The target was a DinB family protein from an Anaerolineales bacterium.

Target sequence: MSTPLVEIRQALMVSQAEFLALLARFQPETLHQQIDNEPWTPAVILLHMCEAREHYTADVGRLLASDFKARVGRATDDPQRMTEIAAAATGVATAEQIEGRLRDSFARMMRVLDGVQEADLDRPVTLARPGFEDLRLAGFIGRFLVGHHQMHVNQLTALTD

Starting binder sequence: MSEEKELLLNILYLLFRAFSYEFNQAKTTEEKVEVVNKYLEIVREVVPPSAFKKFEKNMKKQIGMDLDELPVVFFLFYLKVKSKLEQ

Folding the sequences together gives this model.
């Protein structure tokens, strides 16, 4: 029988493998092109996913370091988030740079998750946004890492036909 | 860049910021969709019809995927308009 933490780790590993496989399917000339009038290019999807992974990984780290007293999360128009979106949209990132960031952000995420115990998954998490008043760590990771990853895998898969 | 083009870009950026604020304050899916509909009507009055059709299509498509990424779709629209006007 697998535990909730084992399931979380497995889901993130599957999504990471999917991101790397999908990245390898785009040619340099299509990596930064809008496909089928999709406003998200493959590069914007991947770089945004990396930036979001990095942010929420840091939030888990802050929860652990503060004995779950820190408030976490961010506004959807957070300046760093928007700066990263604008940078991704310039079209200058290479596949190698994107792959490197995918691998580096994943390694850091998994290292932070190594610090999470099964009992931590039931601990309350305070988010700075309404609509999450009863959120626990399992729900936070499930929503902002596991679910977020899968949504972008689906989005990117749709661009490969 | 002309003063008129710069004004349009400033208006779109402010609309993006206002949308994001109201969107972040909404608690339920229904409230979030109401904010989207409100800002669709506002943007319809600010940009040409062809640009609005693309914006509307992309915002509505994103509702079916992940609501919390709607501010990104709005921002990407702003960046697209900015890129076109700066050429």
């Amino acid at each position: 029988m697998s535990t909730p933490l084992v399931e979380i780790r497995q889901a993130l590993m599957v999504s990471q493998a999917e991101f790397l496989a999908l990245l390898a399917r785009f040619q340099p000339e299509t990596l930064h092109q809008q496909i089928d009038n999709e406003p998200w290019t493959p590069a914007v999807i991947l770089l945004h996913m990396c930036e979001a992974r990095e942010h929420y990984t840091a939030d888990v780290g802050r929860l652990l370091a503060s004995d779950f007293k820190a408030r976490v999360g961010r506004a959807t128009d957070d300046p760093q988030r928007m700066t990263e979106i604008a940078a991704a949209a310039t079209g200058v990132a290479t596949a190698e740079q994107i792959e490197g960031r995918l691998r580096d952000s994943f390694a850091r995420m998994m290292r932070v998750l190594d610090g999470v115990q099964e009992a931590d998954l039931d601990r309350p998490v305070t988010l700075a946004r309404p609509g999450f008043e009863d959120l626990r760590l399992a729900g936070f990771i499930g929503r902002f890492l596991v679910g977020h990853h899968q949504m972008h895998v689906n989005q990117l898969t749709a661009l490969t036909d | 860049m002309s003063e008129e083009k710069e004004l349009l870009l400033n208006i779109l950026y402010l609309l993006f910021r206002a949308f994001s604020y109201e969107f972040n304050q909404a608690k339920t899916t229904e409230e979030k969709v109401e904010v989207v509909n409100k800002y669709l009507e506002i943007v319809r009055e600010v940009v040409p019809p062809s640009a609005f059709k693309k914006f509307e299509k992309n915002m509505k498509k994103q509702i079916g995927m992940d609501l919390d990424e709607l501010p990104v779709v709005f921002f990407l629209f702003y960046l697209k308009v900015k890129s076109k006007l700066e050429q």

All structures and outcomes described here were predicted by computation, and none was measured in an experiment.

## Step 1: Position 16

Substituting F to V at position 16 of the binder produced no clear predicted change. In helix 1, F16 had rested against target M82, whereas the smaller valine made no stable contact. The ring appeared dispensable at this stage, and the starting design remained the incumbent.

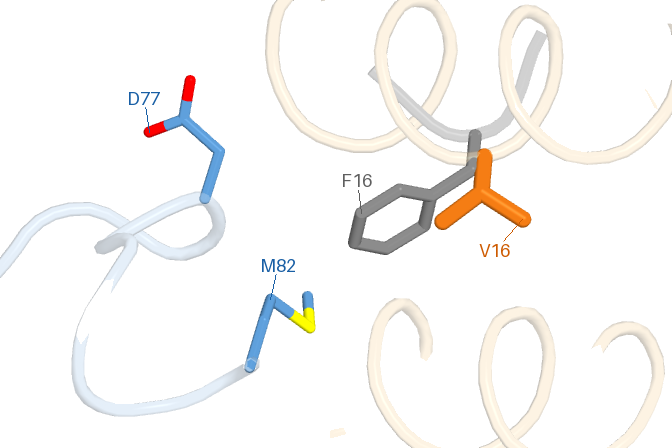
F to V at position 16 near target D77 and M82, with the old side chain gray, the new one orange and target residues blue. Dashes in these pictures mark polar contacts in a single prediction; a bond that most other predictions lack is treated as absent in the text.

## Step 2: Positions 69 and 71

Together, E to I at position 69 and P to I at position 71 caused a large predicted loss and were discarded. Binder loop residue E69 had hydrogen-bonded to target H48, H148 and H152 and formed a salt bridge with R81, while binder P71, in helix 4, touched target T76. The variant could not be placed reliably. Isoleucine cannot replace those polar bonds, although losing the rigid proline may also have mattered.

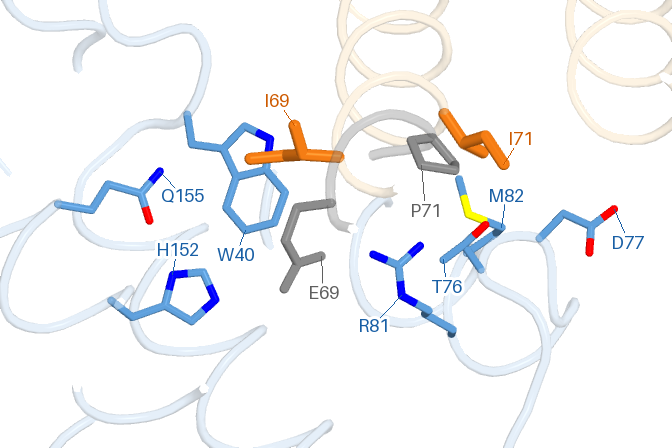
E to I at position 69 and P to I at position 71, with target residues including W40, T76, R81 and H152.

## Step 3: Position 76

L to Y at position 76 gave a large predicted loss and was rejected. From helix 4, L76 had nestled among target P39, W40, V44 and I85. No dependable pose emerged with tyrosine, whose bulky ring and hydroxyl probably fitted this nonpolar patch poorly.

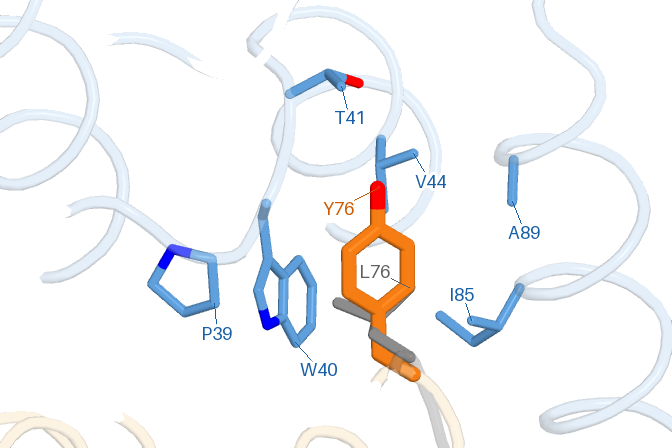
L to Y at position 76, with target residues including P39, W40, V44 and I85.

## Step 4: Position 17

R to H at position 17 yielded a large predicted gain and a new incumbent. The helix 1 arginine had formed a salt bridge with target D77. Histidine instead hydrogen-bonded to D77 and lay against both it and target M82, suggesting that a compact polar ring suited this mixed surface better than a long charged chain.

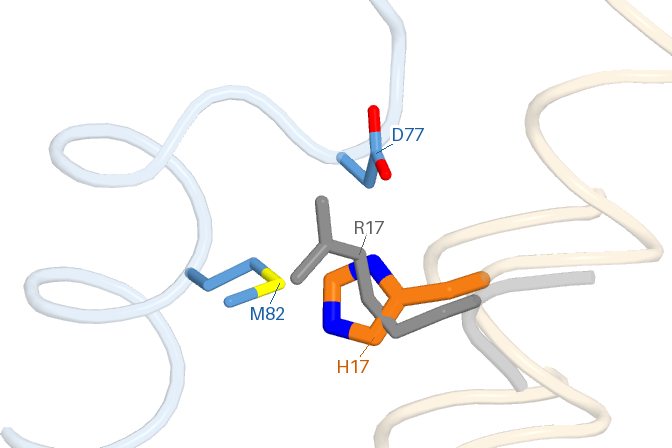
R to H at position 17 beside target D77 and M82.

## Step 5: Positions 13 and 58

Y to E at position 13 with N to Q at position 58 brought a predicted gain, and both were carried forward. Position 13, in helix 1, had no stable target contact before or after. In helix 3, Q58 preserved the asparagine's contacts with target P39 and the N37 backbone. Binder K57 and V73 newly touched target N37 and P39, respectively, which may have helped, but neither substitution could be credited alone.

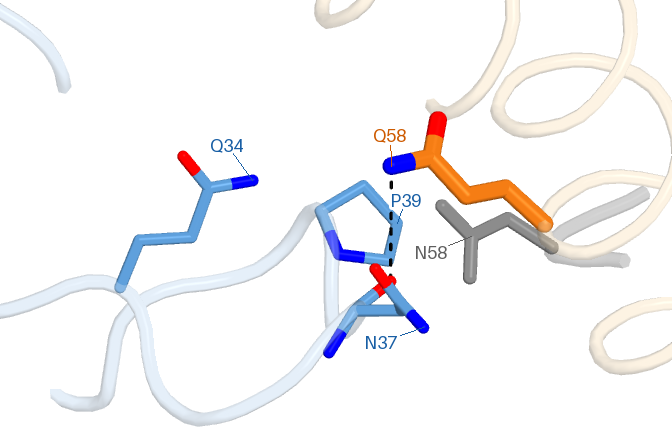
N to Q at position 58 near target Q34, N37 and P39.

## Step 6: Positions 24 and 62

Combining N to K at position 24 with Q to Y at position 62 led to a predicted loss, so the incumbent stood. In helix 1, position 24 traded hydrogen bonds to target T76 and R129 for a salt bridge with D77. In helix 3, position 62 traded its hydrogen bond to target W40 for bonds to E38 and Q155. The binder shifted, and its F16 and H17 lost contact with target D77, possibly outweighing the new bonds.

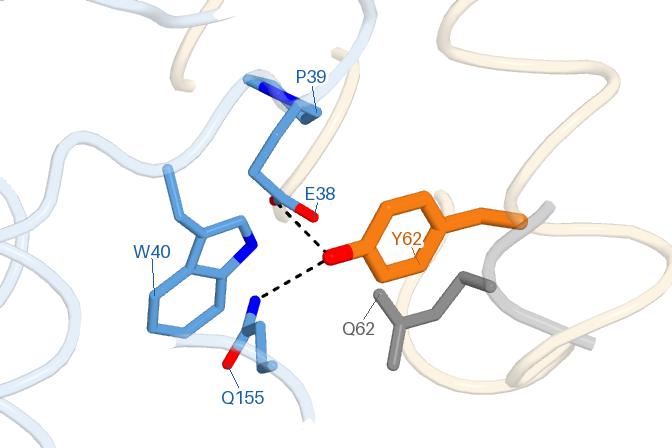
Q to Y at position 62 among target E38, P39, W40 and Q155.

## Step 7: Position 24

On its own, N to H at position 24 caused a large predicted loss and was dropped. Histidine kept a hydrogen bond to target T76, lost the one to R129 and leaned against D77. Binder F16 and H17 again parted from D77, suggesting that a larger residue here disturbed the seating of helix 1.

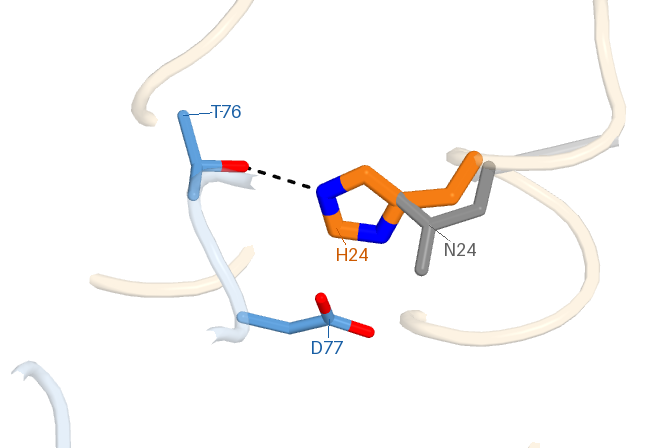
N to H at position 24 near target T76 and D77, with the old binder overlaid on the new pose.

## Step 8: Positions 16 and 76

F to R at position 16, paired with L to M at position 76, produced a large predicted loss, and neither was kept. Binder F16 had contacted target D77 and M82, but arginine only grazed M82. Methionine retained the leucine's contacts except target V44. Binder H17 and S20 also separated from target D77. Either substitution could have been responsible.

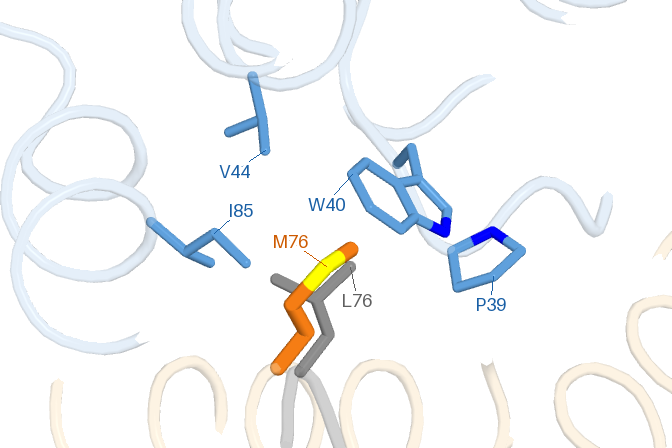
L to M at position 76 beside target P39, W40, V44 and I85.

## Step 9: Position 16

F to Y at position 16 was rejected with a large predicted loss. The added hydroxyl left the ring only skimming target D77 and M82, and binder H17 and S20 lost their D77 contacts. Since valine had been tolerated, albeit in an earlier background, polarity here seemed more harmful than reduced size.

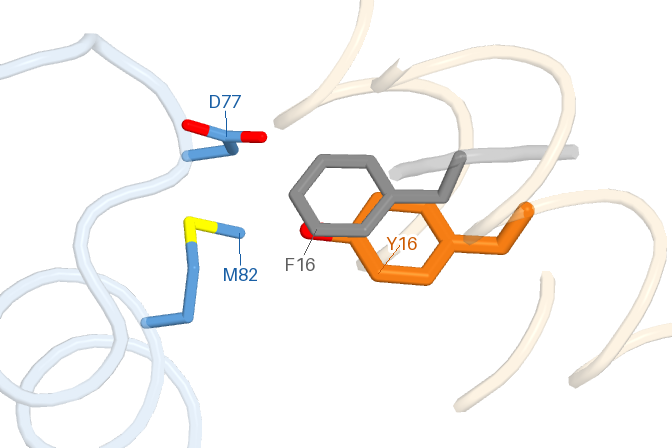
F to Y at position 16 next to target D77 and M82.

## Step 10: Positions 20 and 66

With S to Q at position 20 and D to Q at position 66, the result was a large predicted loss, and the incumbent stayed. Like the residues they replaced, Q20 in helix 1 touched target D77 and Q66 in the loop touched target M151. However, binder F16 and H17 disengaged from D77. Crowding by Q20 was plausible, but its effect was not isolated.

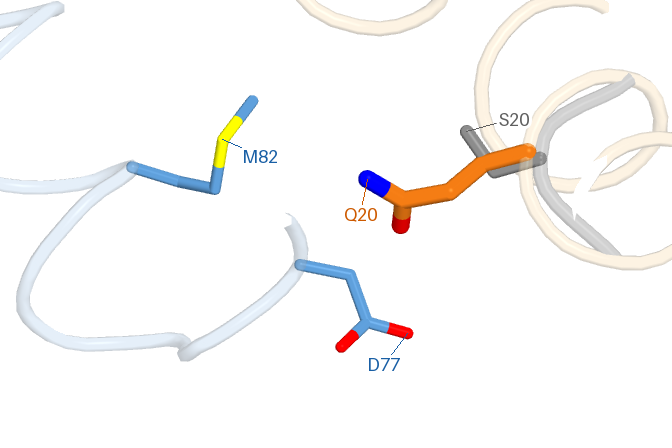
S to Q at position 20 near target D77 and M82, with the old binder superimposed on the new pose.

## Step 11: Positions 27 and 72

K to R at position 27 and V to I at position 72 gave a predicted gain and entered the incumbent. Binder loop residue R27 kept target P130 and exchanged contact with G131 for a salt bridge to E133. In helix 4, the larger I72 reached target H48 and R81 as well as W40 and I85. Binder N24 gained hydrogen bonds to target D77 and the T76 backbone, and binder K54 paired with target D36.

Either substitution may have driven the gain. Binder F16 and H17 lost their D77 contacts here too, so that change alone could not explain the earlier losses.

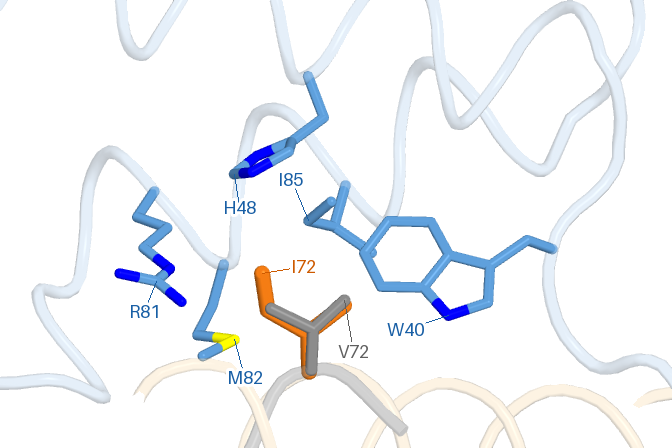
V to I at position 72 among target W40, H48, R81, M82 and I85.

## Step 12: Positions 65 and 80

M to R at position 65 with K to N at position 80 left the prediction essentially unchanged, and neither was adopted. In helix 3, R65 kept target M151 and Q155 and added a salt bridge to E38. In helix 4, the shorter N80 lost the hydrogen bond to target Q34.

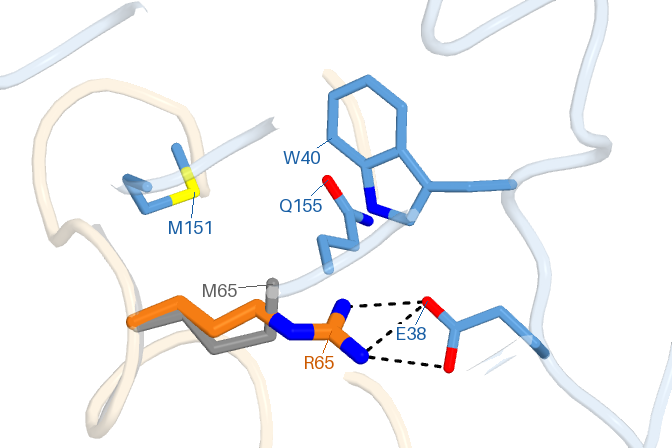
M to R at position 65 near target E38, W40, M151 and Q155.

## Step 13: Position 23

F to I at position 23 was predicted to be neutral and was not retained. Both side chains touched target T76 from helix 1, so an aromatic ring seemed unnecessary. Binder S20 gained a backbone hydrogen bond to T76, perhaps compensating for bonds lost by binder N24.

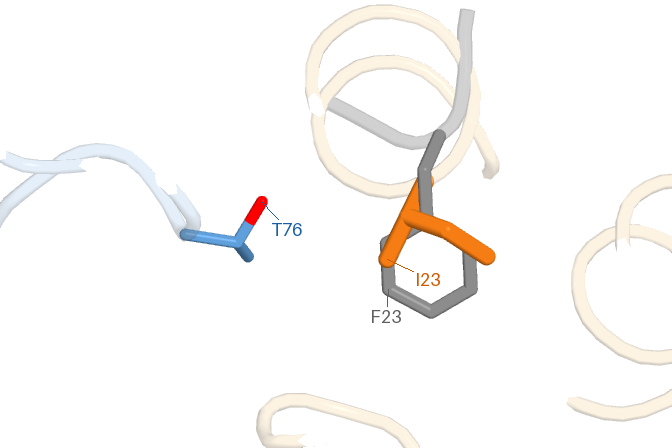
F to I at position 23 beside target T76.

## Step 14: Positions 66 and 75

D to F at position 66 and F to W at position 75 brought neither a predicted gain nor a loss, leaving the incumbent in place. Binder F66 reached target H148 in addition to M151. In helix 4, W75 hydrogen-bonded to the target M82 backbone but gave up A86. Binder F16 and H17 regained target D77 while binder N24 lost its bond to it, which may have amounted to an even trade.

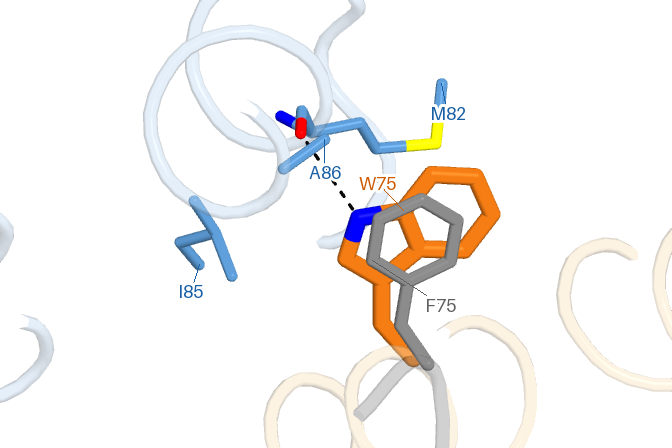
F to W at position 75 alongside target M82, I85 and A86.

## Step 15: Positions 51 and 83

A to L at position 51 with S to K at position 83 made no appreciable predicted difference and was set aside. These positions, in helices 3 and 4, had no lasting target contact in either design. Binder K80 lost its hydrogen bond to target Q34 without evident cost.

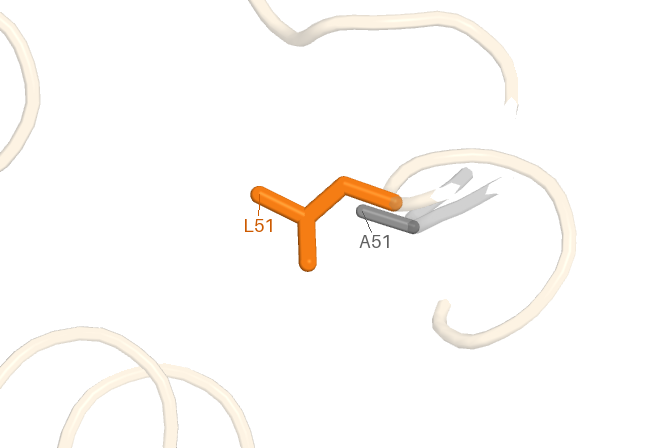
A to L at position 51, with no target residue near enough to show.

## Step 16: Position 65

Tested alone, M to R at position 65 was predicted to be neutral, and methionine stayed. Arginine again formed a salt bridge with target E38, keeping Q155 but losing M151. As in step 12, binder K54 and V73 lost target D36 and P39, respectively, possibly offsetting the new charge pair.

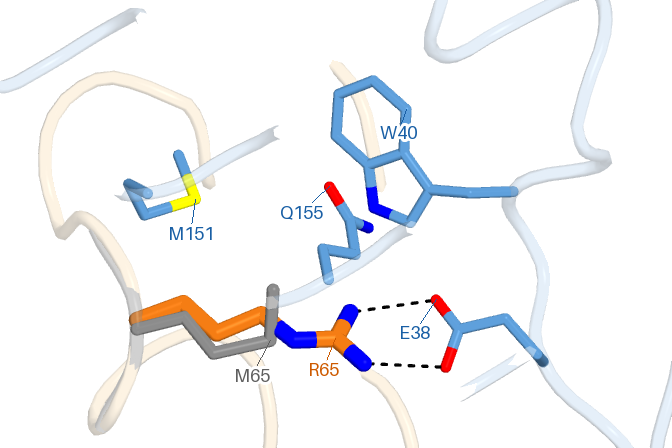
M to R at position 65 with target E38, W40, M151 and Q155.

## Step 17: Positions 75 and 80

After F to Y at position 75 and K to N at position 80, the prediction was little changed and the incumbent remained. Tyrosine kept target M82 and I85 but not A86, and asparagine scarcely reached target Q34. Neither the A86 contact from this position nor the Q34 hydrogen bond appeared essential.

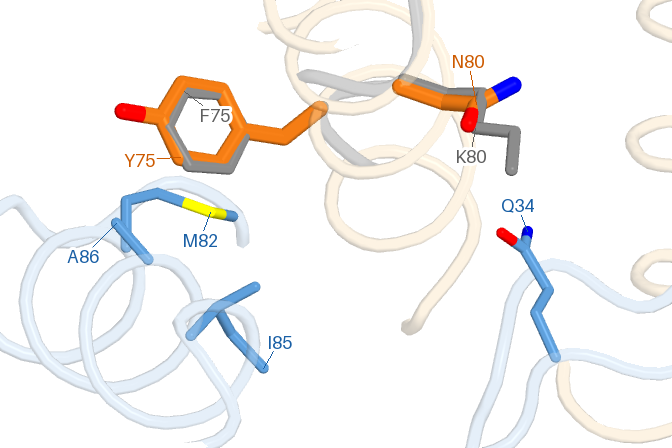
F to Y at position 75 and K to N at position 80 near target Q34, M82, I85 and A86.

## Final design and target preferences

The best design came from step 11 and represented a large predicted gain over the start. It carried E13, H17, R27, Q58 and I72.

Final binder sequence: MSEEKELLLNILELLFHAFSYEFNQARTTEEKVEVVNKYLEIVREVVPPSAFKKFEKQMKKQIGMDLDELPIVFFLFYLKVKSKLEQ

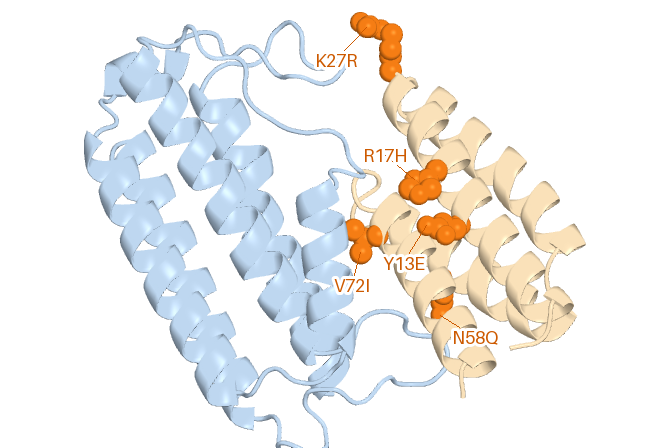
The final complex, with the target pale blue, the binder pale orange and side chains that differ from the start as orange spheres.

The predictions favored a nonpolar face on binder helix 4, with I72, V73 and L76 covering the target patch around P39, W40 and I85. Tyrosine was poorly tolerated at position 76, whereas position 75 accepted each aromatic tried against target M82. In the preceding loop, the favored design kept acidic side chains: D68 against target R129 and R143, and E69 against target H48, H148 and H152. D68 was never varied, and E69 was replaced only together with P71.

Along binder helix 1, facing target T76, D77 and M82, the predictions favored a nonpolar residue at position 16, asparagine at 24 and, less certainly, a small residue at 20. They strongly preferred histidine to arginine at 17, although H17 had no stable target contact in the final model. Arginine at 27, reaching target E133, was favored jointly with I72.

Added contacts at binder positions 65 and 66 brought no predicted benefit in the variants tried. The changes to avoid, by these predictions, were polar groups at position 16, extra bulk at 24 or 76, and replacing E69 and P71 together with isoleucine.